A minibinder for a DUF309 domain protein, variant by variant

The binder covers a mostly helical surface of a DUF309 domain-containing protein from Poribacteria bacterium. The target's F28, V57 and F60 form a hydrophobic patch, with acidic E29, E32 and E35 and polar H31, H61 and N64 nearby. All structures and outcomes here are model predictions, not experimental results.

Target sequence: MSTRPSESMDKKAALKKGIQEFNDGDYFECHETLEDVWMIEVGPDRPFYQGLLQLSVGCFHLLNRNYVGAESQWSKAHTKLIAFGDQHLGVELKALTEGILRCQEMLAMVQNGQRKNFDPSIIPHIQYT

The starting binder has 63 residues and meets this surface with two helices and a tail loop: NELTPEQQLEERVKSPAKAIIRAAKSLLRRARAAGLTAENSQIARTLEEIIRENQIVVFSFYQ

In silico complex, binder last:
Amino acid sequence: MSTRPSESMDKKAALKKGIQEFNDGDYFECHETLEDVWMIEVGPDRPFYQGLLQLSVGCFHLLNRNYVGAESQWSKAHTKLIAFGDQHLGVELKALTEGILRCQEMLAMVQNGQRKNFDPSIIPHIQYT
Amino acid sequence: NELTPEQQLEERVKSPAKAIIRAAKSLLRRARAAGLTAENSQIARTLEEIIRENQIVVFSFYQ
């Protein structure tokens, strides 16, 4: 008996794990966890998982001083996540996407010389229920 | 699962970098179980840098 890849993975548990990794600052691990879900997701939630993993990659880039990569990934994440409204799959997206915008604004100020340093404490936590 | 030529080239670097990360993490777990930390061991520090450098390589394909 064969199973479809999506049936062999507990997407809800993987989402929860990825969110926990993100909120712990484990951005590479979060990306790996969510990429596994994204690779097997064939339905309308596929860009939702991609948006979350791109957010995590952006945060990794930021902490490793790749500001161009951080801005690029955060922009792609924001575009995908706003399509899902204020809440999706238990995630509070309004607060999250507003947090991404604040990160983009601060990064732009760092890149144009208005700020010396990015303050990583403004990276939003993902609120999940 | 058909990758573009560009994606195929990226996987030829990305997949080995991920394998290095996994192996180095396994070795780091063993080192930590033996009491080797970044504070007391060049082995632990080297493994941590290997992990970070290869994570950066993987994420260079996500820009």
């Amino acid at each position: 008996m064969s199973t479809r890849p999506s049936e062999s993975m507990d997407k809800k548990a993987a989402l929860k794990k990825g969110i926990q990794e993100f909120n712990d600052g484990d951005y590479f691990e979060c990306h790996e966890t969510l990429e596994d879900v994204w690779m097997i997701e064939v339905g309308p939630d596929r860009p939702f998982y991609q948006g979350l993993l791109q957010l995590s990659v952006g945060c990794f880039h930021l902490l490793n001083r790749n500001y161009v990569g951080a801005e690029s990934q955060w922009s792609k994440a924001h575009t995908k996540l706003i399509a899902f409204g204020d809440q999706h799959l238990g995630v509070e997206l309004k607060a999250l996407t507003e947090g991404i915008l604040r990160c983009q604004e601060m990064l732009a100020m760092v890149q144009n010389g208005q700020r010396k340093n990015f303050d990583p404490s403004i990276i939003p936590h993902i609120q999940y229920t | 699962n058909e990758l573009t030529p560009e994606q195929q080239l990226e996987e030829r670097v990305k997949s080995p970098a991920k394998a290095i990360i996994r192996a180095a993490k396994s070795l780091l777990r063993r080192a930590r179980a033996a009491g080797l930390t970044a504070e007391n061991s060049q082995i632990a520090r080297t493994l941590e840098e290997i992990i970070r450098e290869n994570q950066i390589v993987v994420f260079s394909f996500y820009q």

Each variant is built on, and compared with, the current lead, initially the starting design. Mutated residues belong to the binder, and their contact partners to the target.

1. What do R52N, Y62I and Q63S do? On helix 2, R52 hydrogen-bonds to N64. In the tail, Y62 rests against H31 and bonds to E35, H61 and Q73, while Q63 bonds to N66 and K76. Prediction: the variant ranks lower. N52 keeps its bond, but I62 has no lasting contact and S63 only grazes the target, so a loosened tail is the likely cost.

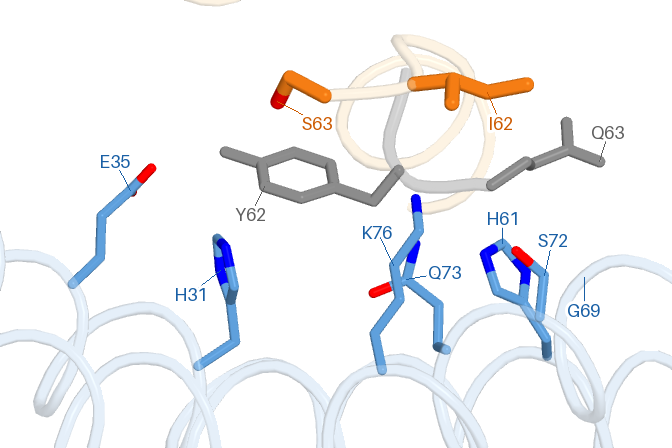
Y62I and Q63S near the target's H31, E35 and K76, with old side chains gray, new ones orange and target residues blue. These views use one predicted model apiece and draw its polar contacts as dashes; the text counts only contacts that most of the models share.

2. How do K18P, V58A and Q63N fare? K18, on helix 1, forms salt bridges with E32 and E35; V58, on helix 2, touches F28; Q63 bonds to N66 and K76. Prediction: binding is reduced. A58 still reaches F28 and N63 makes backbone bonds to Q73 and K76, but P18 loses the salt bridges and may distort its helix. New contacts with the target's W38 and R46 apparently don't compensate.

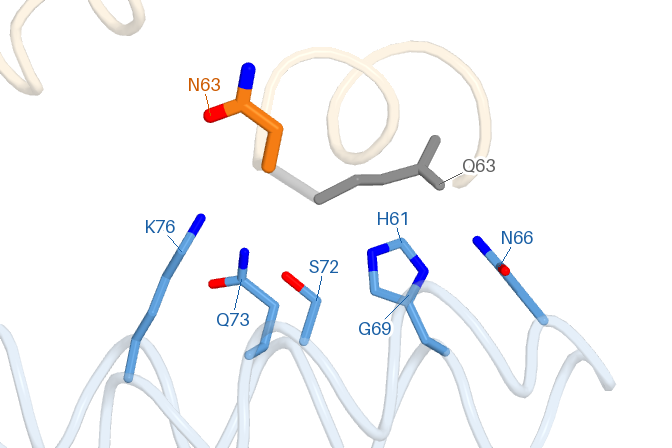
Q63N beside the target's N66, Q73 and K76.

3. What about R52Y, F59M and Y62F? R52 bonds to N64 and Y62 to E35. F59, on helix 2, nestles among F28, H31, V57 and F60, with a backbone bond to H61. Prediction: binding is essentially unchanged, and the lead stays. Y52 and M59 preserve those contacts. F62 cannot hydrogen-bond to E35 but still lies against H31, suggesting that the ring does useful work.

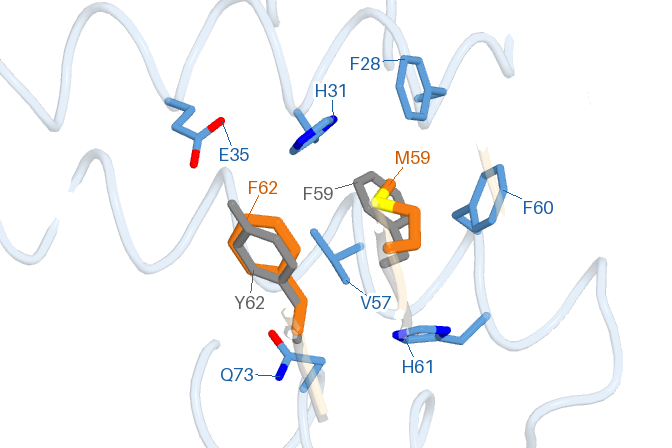
F59M and Y62F among the target's F28, H31, E35 and V57.

4. Where do K25L, F59Y and Y62E take the design? K25, on helix 1, pairs with E29, F59 fills the hydrophobic patch, and Y62 bonds to E35. Prediction: this is a poorer binder. The pose shifts, with L25 meeting F28 and F60, and Y59 bonding to H31. E62 holds nothing steadily, plausibly because an acid is unwelcome near E35.

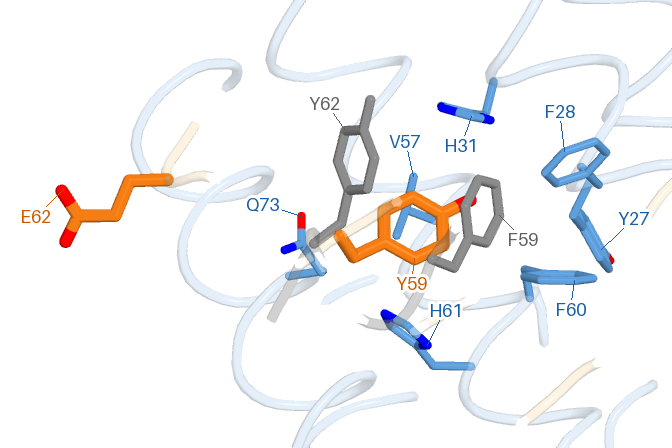
F59Y and Y62E with the target's F28, H31 and H61.

5. What follows from V58M, Y62S and Q63H? V58 touches F28, while Y62 and Q63 tie the tail to E35, N66 and their neighbors. Prediction: the variant ranks far lower. No reliable pose emerges, so losing the tyrosine ring is only one possible cause.

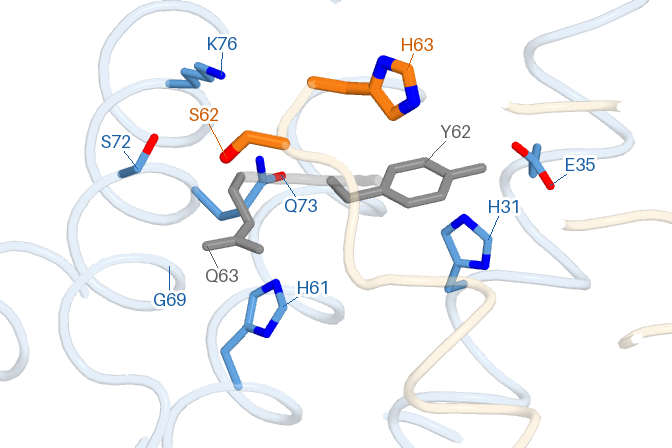
Q63H and Y62S laid onto the earlier pose, near the target's H31, E35 and K76.

6. And Q55D, F59N and Y62S? Q55, on helix 2, lies against F28 and F60, F59 shares that patch, and Y62 leans on H31. Prediction: a much weaker binder is expected, with no dependable placement. Small polar side chains probably cover the hydrophobic surface poorly.

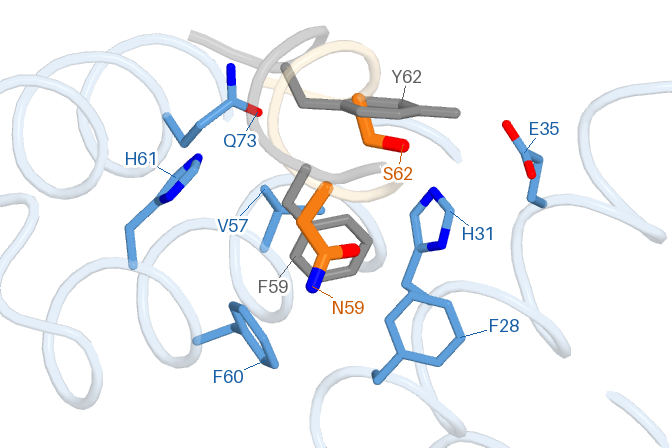
F59N and Y62S laid onto the earlier pose, by the target's F28, H31 and V57.

7. What does I56H do alone? I56, on helix 2, sits against F60 and N64. Prediction: binding is sharply reduced, and the model cannot settle on a pose. This mutation accounts for the whole drop, presumably because a flat, polar ring fits badly where a branched hydrocarbon sat.

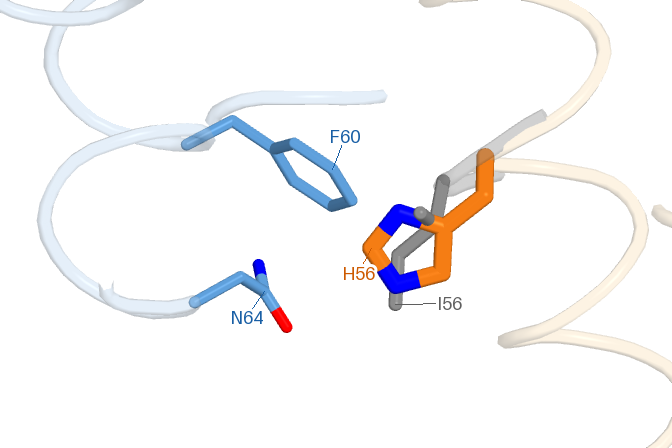
I56H next to the target's F60 and N64.

8. How do K18E, F59Y and Y62L compare? K18 pairs with E32 and E35, F59 occupies the patch, and Y62 bonds to E35. Prediction: the variant is a far poorer binder. Its position is uncertain, though E18 would put a negative charge beside the target's acids, which may contribute.

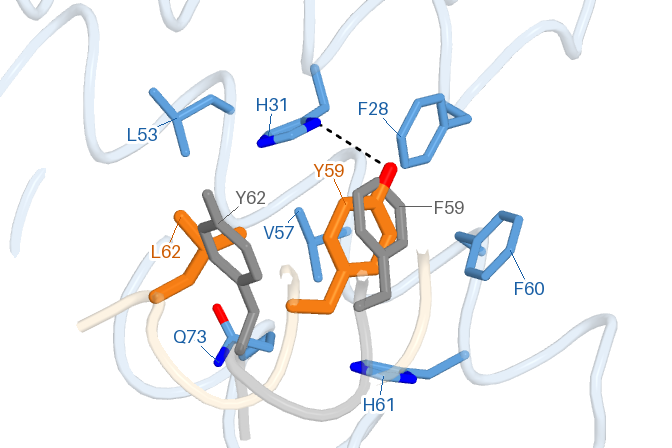
F59Y and Y62L around the target's F28, H31 and V57.

9. What comes of S26G, R52K and F59L? S26, on helix 1, has no stable target contact, R52 bonds to N64, and F59 sits in the patch. Prediction: the variant ranks higher and becomes the current lead. L59 keeps the phenylalanine's contacts, G26 makes none, K52 only brushes F60 and N64, and the binder's K18 loses its bridge to E32. Leucine may fit more comfortably, but the contacts don't explain the gain.

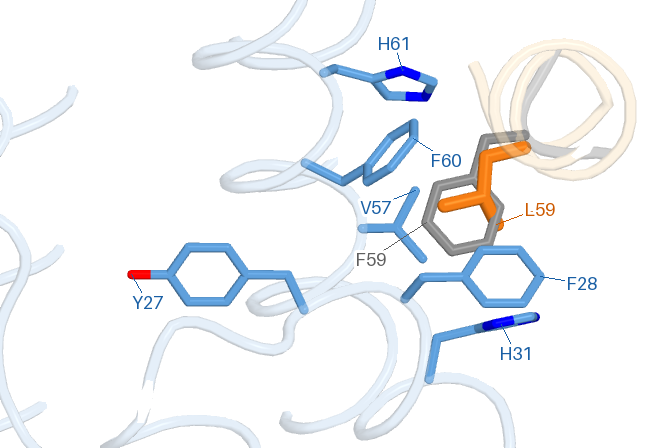
F59L among the target's F28, H31, V57 and F60.

10. What happens with K52T, Q55W and Q63D? K52 skims F60 and N64, Q55 rests on F28 and F60, and Q63 makes a backbone bond to K76. Prediction: binding falls steeply. No convincing pose is found; tryptophan may be too bulky at 55, though its effect is not isolated.

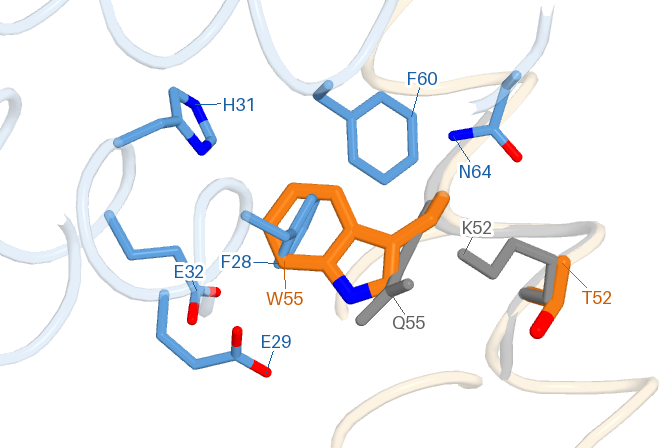
Q55W and K52T laid onto the earlier pose, near the target's F28, F60 and N64.

11. How about R30E, K52Q and Q55K? R30, on helix 1, has no regular partner, K52 lightly touches N64, and Q55 covers F28 and F60. Prediction: a stronger binder is expected, and it takes over as lead. E30 stays out of contact, while Q52 restores the bond to N64. K55 lays its hydrocarbon stem against both rings and adds a salt bridge to E29. Either new interaction could help.

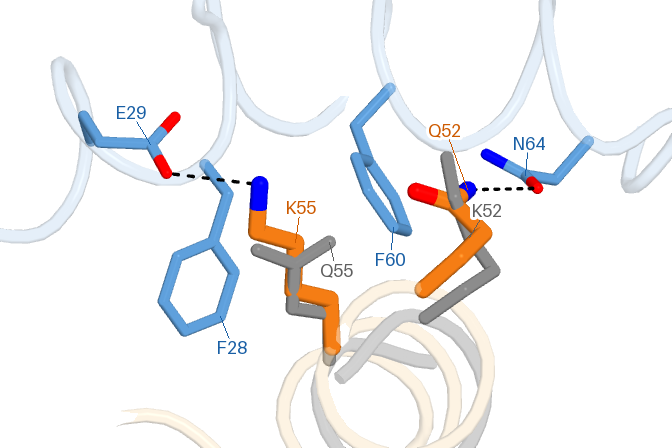
Q55K and K52Q with the target's F28, E29, F60 and N64.

12. What do K25L, K55E and L59I bring? Both lysines pair with E29, and L59 fills the patch. Prediction: the variant ranks much lower, without a trustworthy pose. Removing both of E29's partners while placing an acid nearby is a plausible cause, as is the altered shape at 59.

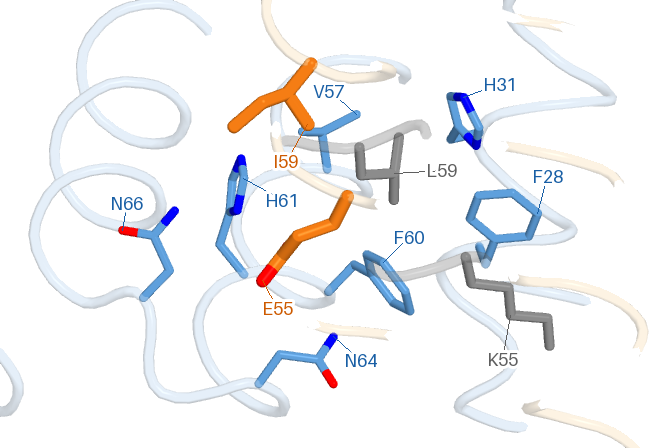
L59I and K55E near the target's F28, V57 and F60.

13. What is the effect of L36E, T46I and Q52R? L36, in a loop, and T46, on helix 2, make no sustained target contact; Q52 bonds to N64. Prediction: binding stays about level, so the lead is kept. E36 and I46 remain out of contact, and R52 supplies the same bond, which seems open to several side chains.

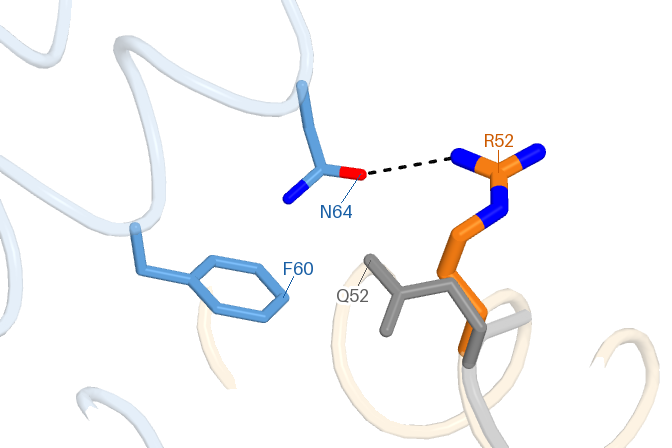
Q52R beside the target's F60 and N64.

14. What does Q42R do by itself? Q42, on helix 2, has no steady contact with the target. Prediction: binding is improved, making this the current lead. R42 has no such contact either, so the interface offers no explanation. Helix stability or long-range charge effects might be involved.

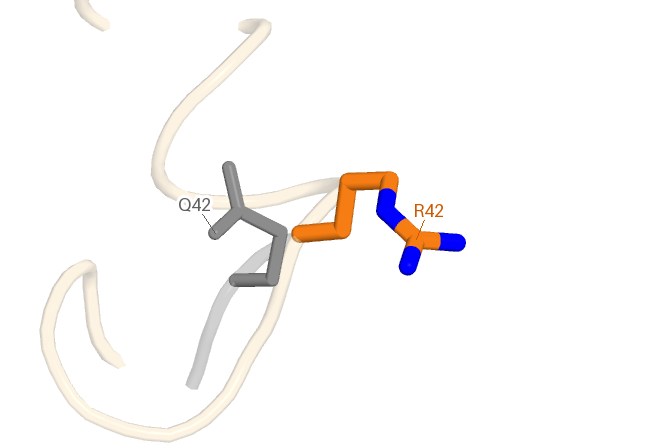
Q42R, with no target residue close enough to draw.

15. How do K25P, K55E and V58I play out? K25 and K55 pair with E29, and V58 touches F28. Prediction: this is a much poorer binder. I58 keeps its contact, but P25 loses its bridge and may bend helix 1. E55 still meets F28 and F60 yet sits close to E29, where repulsion is likely.

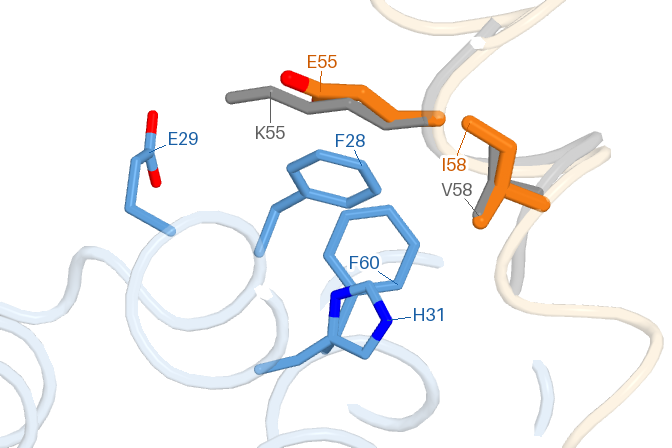
K55E and V58I facing the target's F28, E29 and F60.

16. What about K55E, V58S and Y62F? K55 pairs with E29 and V58 touches F28. Y62 now contacts H31, E35, L53 and V57, bonding to E35 and H61. Prediction: binding is greatly reduced. E55 again lies near E29, S58 stays on F28, and F62 contacts only V57 and Q73. Since Y62F was tolerated in variant 3, the charge reversal is the likelier culprit.

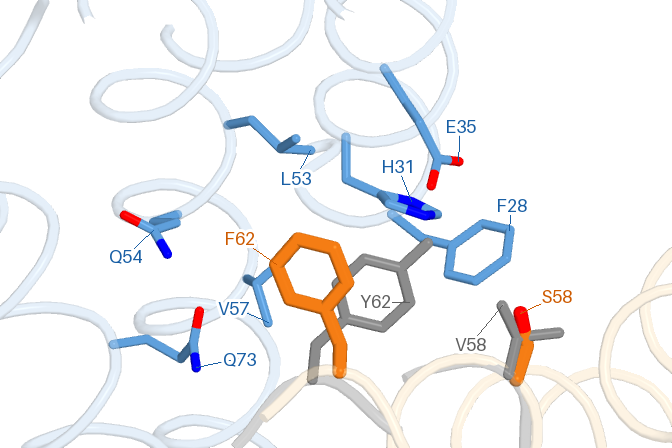
Y62F and V58S among the target's F28, H31, E35 and V57.

17. Where do K25V, L59I and Q63S leave things? K25 pairs with E29, L59 sits in the patch, and Q63 bonds to N66 and K76. Prediction: the variant ranks far lower. The binder moves, leaving V25 and I59 with glancing contacts and S63 with no steady one. Isoleucine, branched nearer the backbone than leucine, may fit poorly, though the other losses could matter as much.

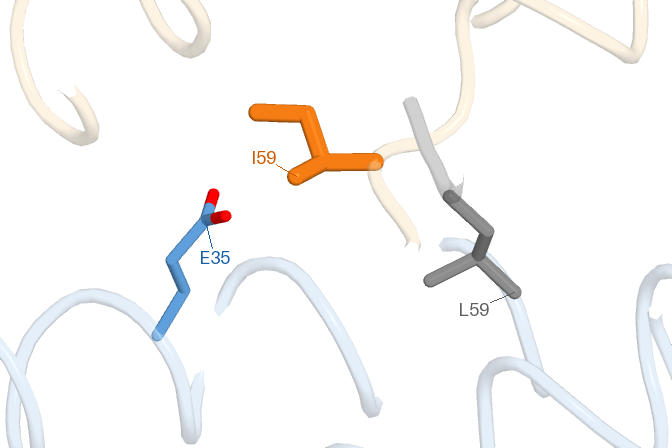
L59I, with the old binder laid onto the new pose and the target's E35 drawn.

18. What results from Q7E, I56K and V58T? Q7, on helix 1, has no lasting contact, I56 sits against F60 and N64, and V58 against F28. Prediction: a far weaker binder is expected. E7 stays out of contact, and K56 and T58 keep the old partners but probably bring unwelcome polarity to the patch. The binder's E11 also nears the target's E35, a like charge.

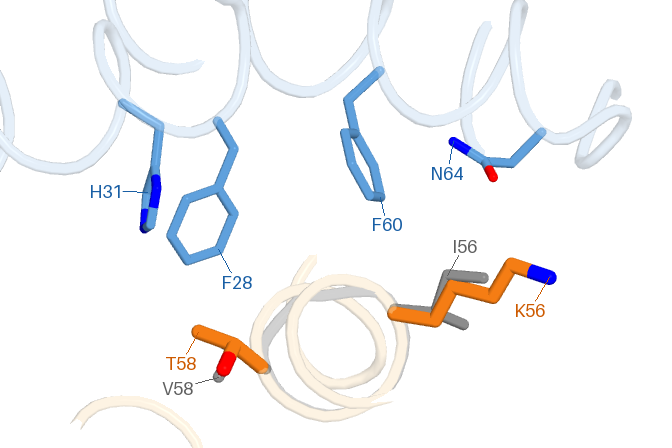
I56K and V58T against the target's F28, F60 and N64.

The best design overall is variant 14, carrying S26G, R30E, Q42R, R52Q, Q55K and F59L. It ranks far above the start, with a confidently predicted interface.

Final sequence: NELTPEQQLEERVKSPAKAIIRAAKGLLREARAAGLTAENSRIARTLEEIIQENKIVVLSFYQ

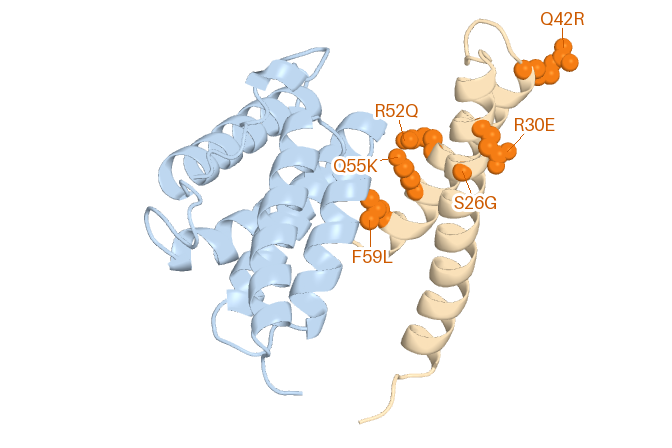
The final complex, with the target pale blue, the binder pale orange and side chains that differ from the start as orange spheres.

The predictions favor hydrophobic cover for the target's F28, V57 and F60, supplied by the binder's I21, I56, V58 and L59. Position 59 also accommodates phenylalanine or methionine, whereas variants with isoleucine, tyrosine or asparagine there rank lower, always alongside other mutations. At the acidic rim, they favor binder lysines: K18 for E35, and K25 and K55 for E29. Position 52 accepts several hydrogen-bond partners for N64. The tail does best with an aromatic ring at 62, with tyrosine also able to bond to E35, and with Q63 reaching N66 and K76. Arginine at 42 is favored for reasons unknown.

The clearest thing to avoid is histidine at 56. Combined mutations also argue against acids at 18, 55 or 62, prolines in helix 1, polar replacements at 56, 58 or 59, and losing the ring at 62.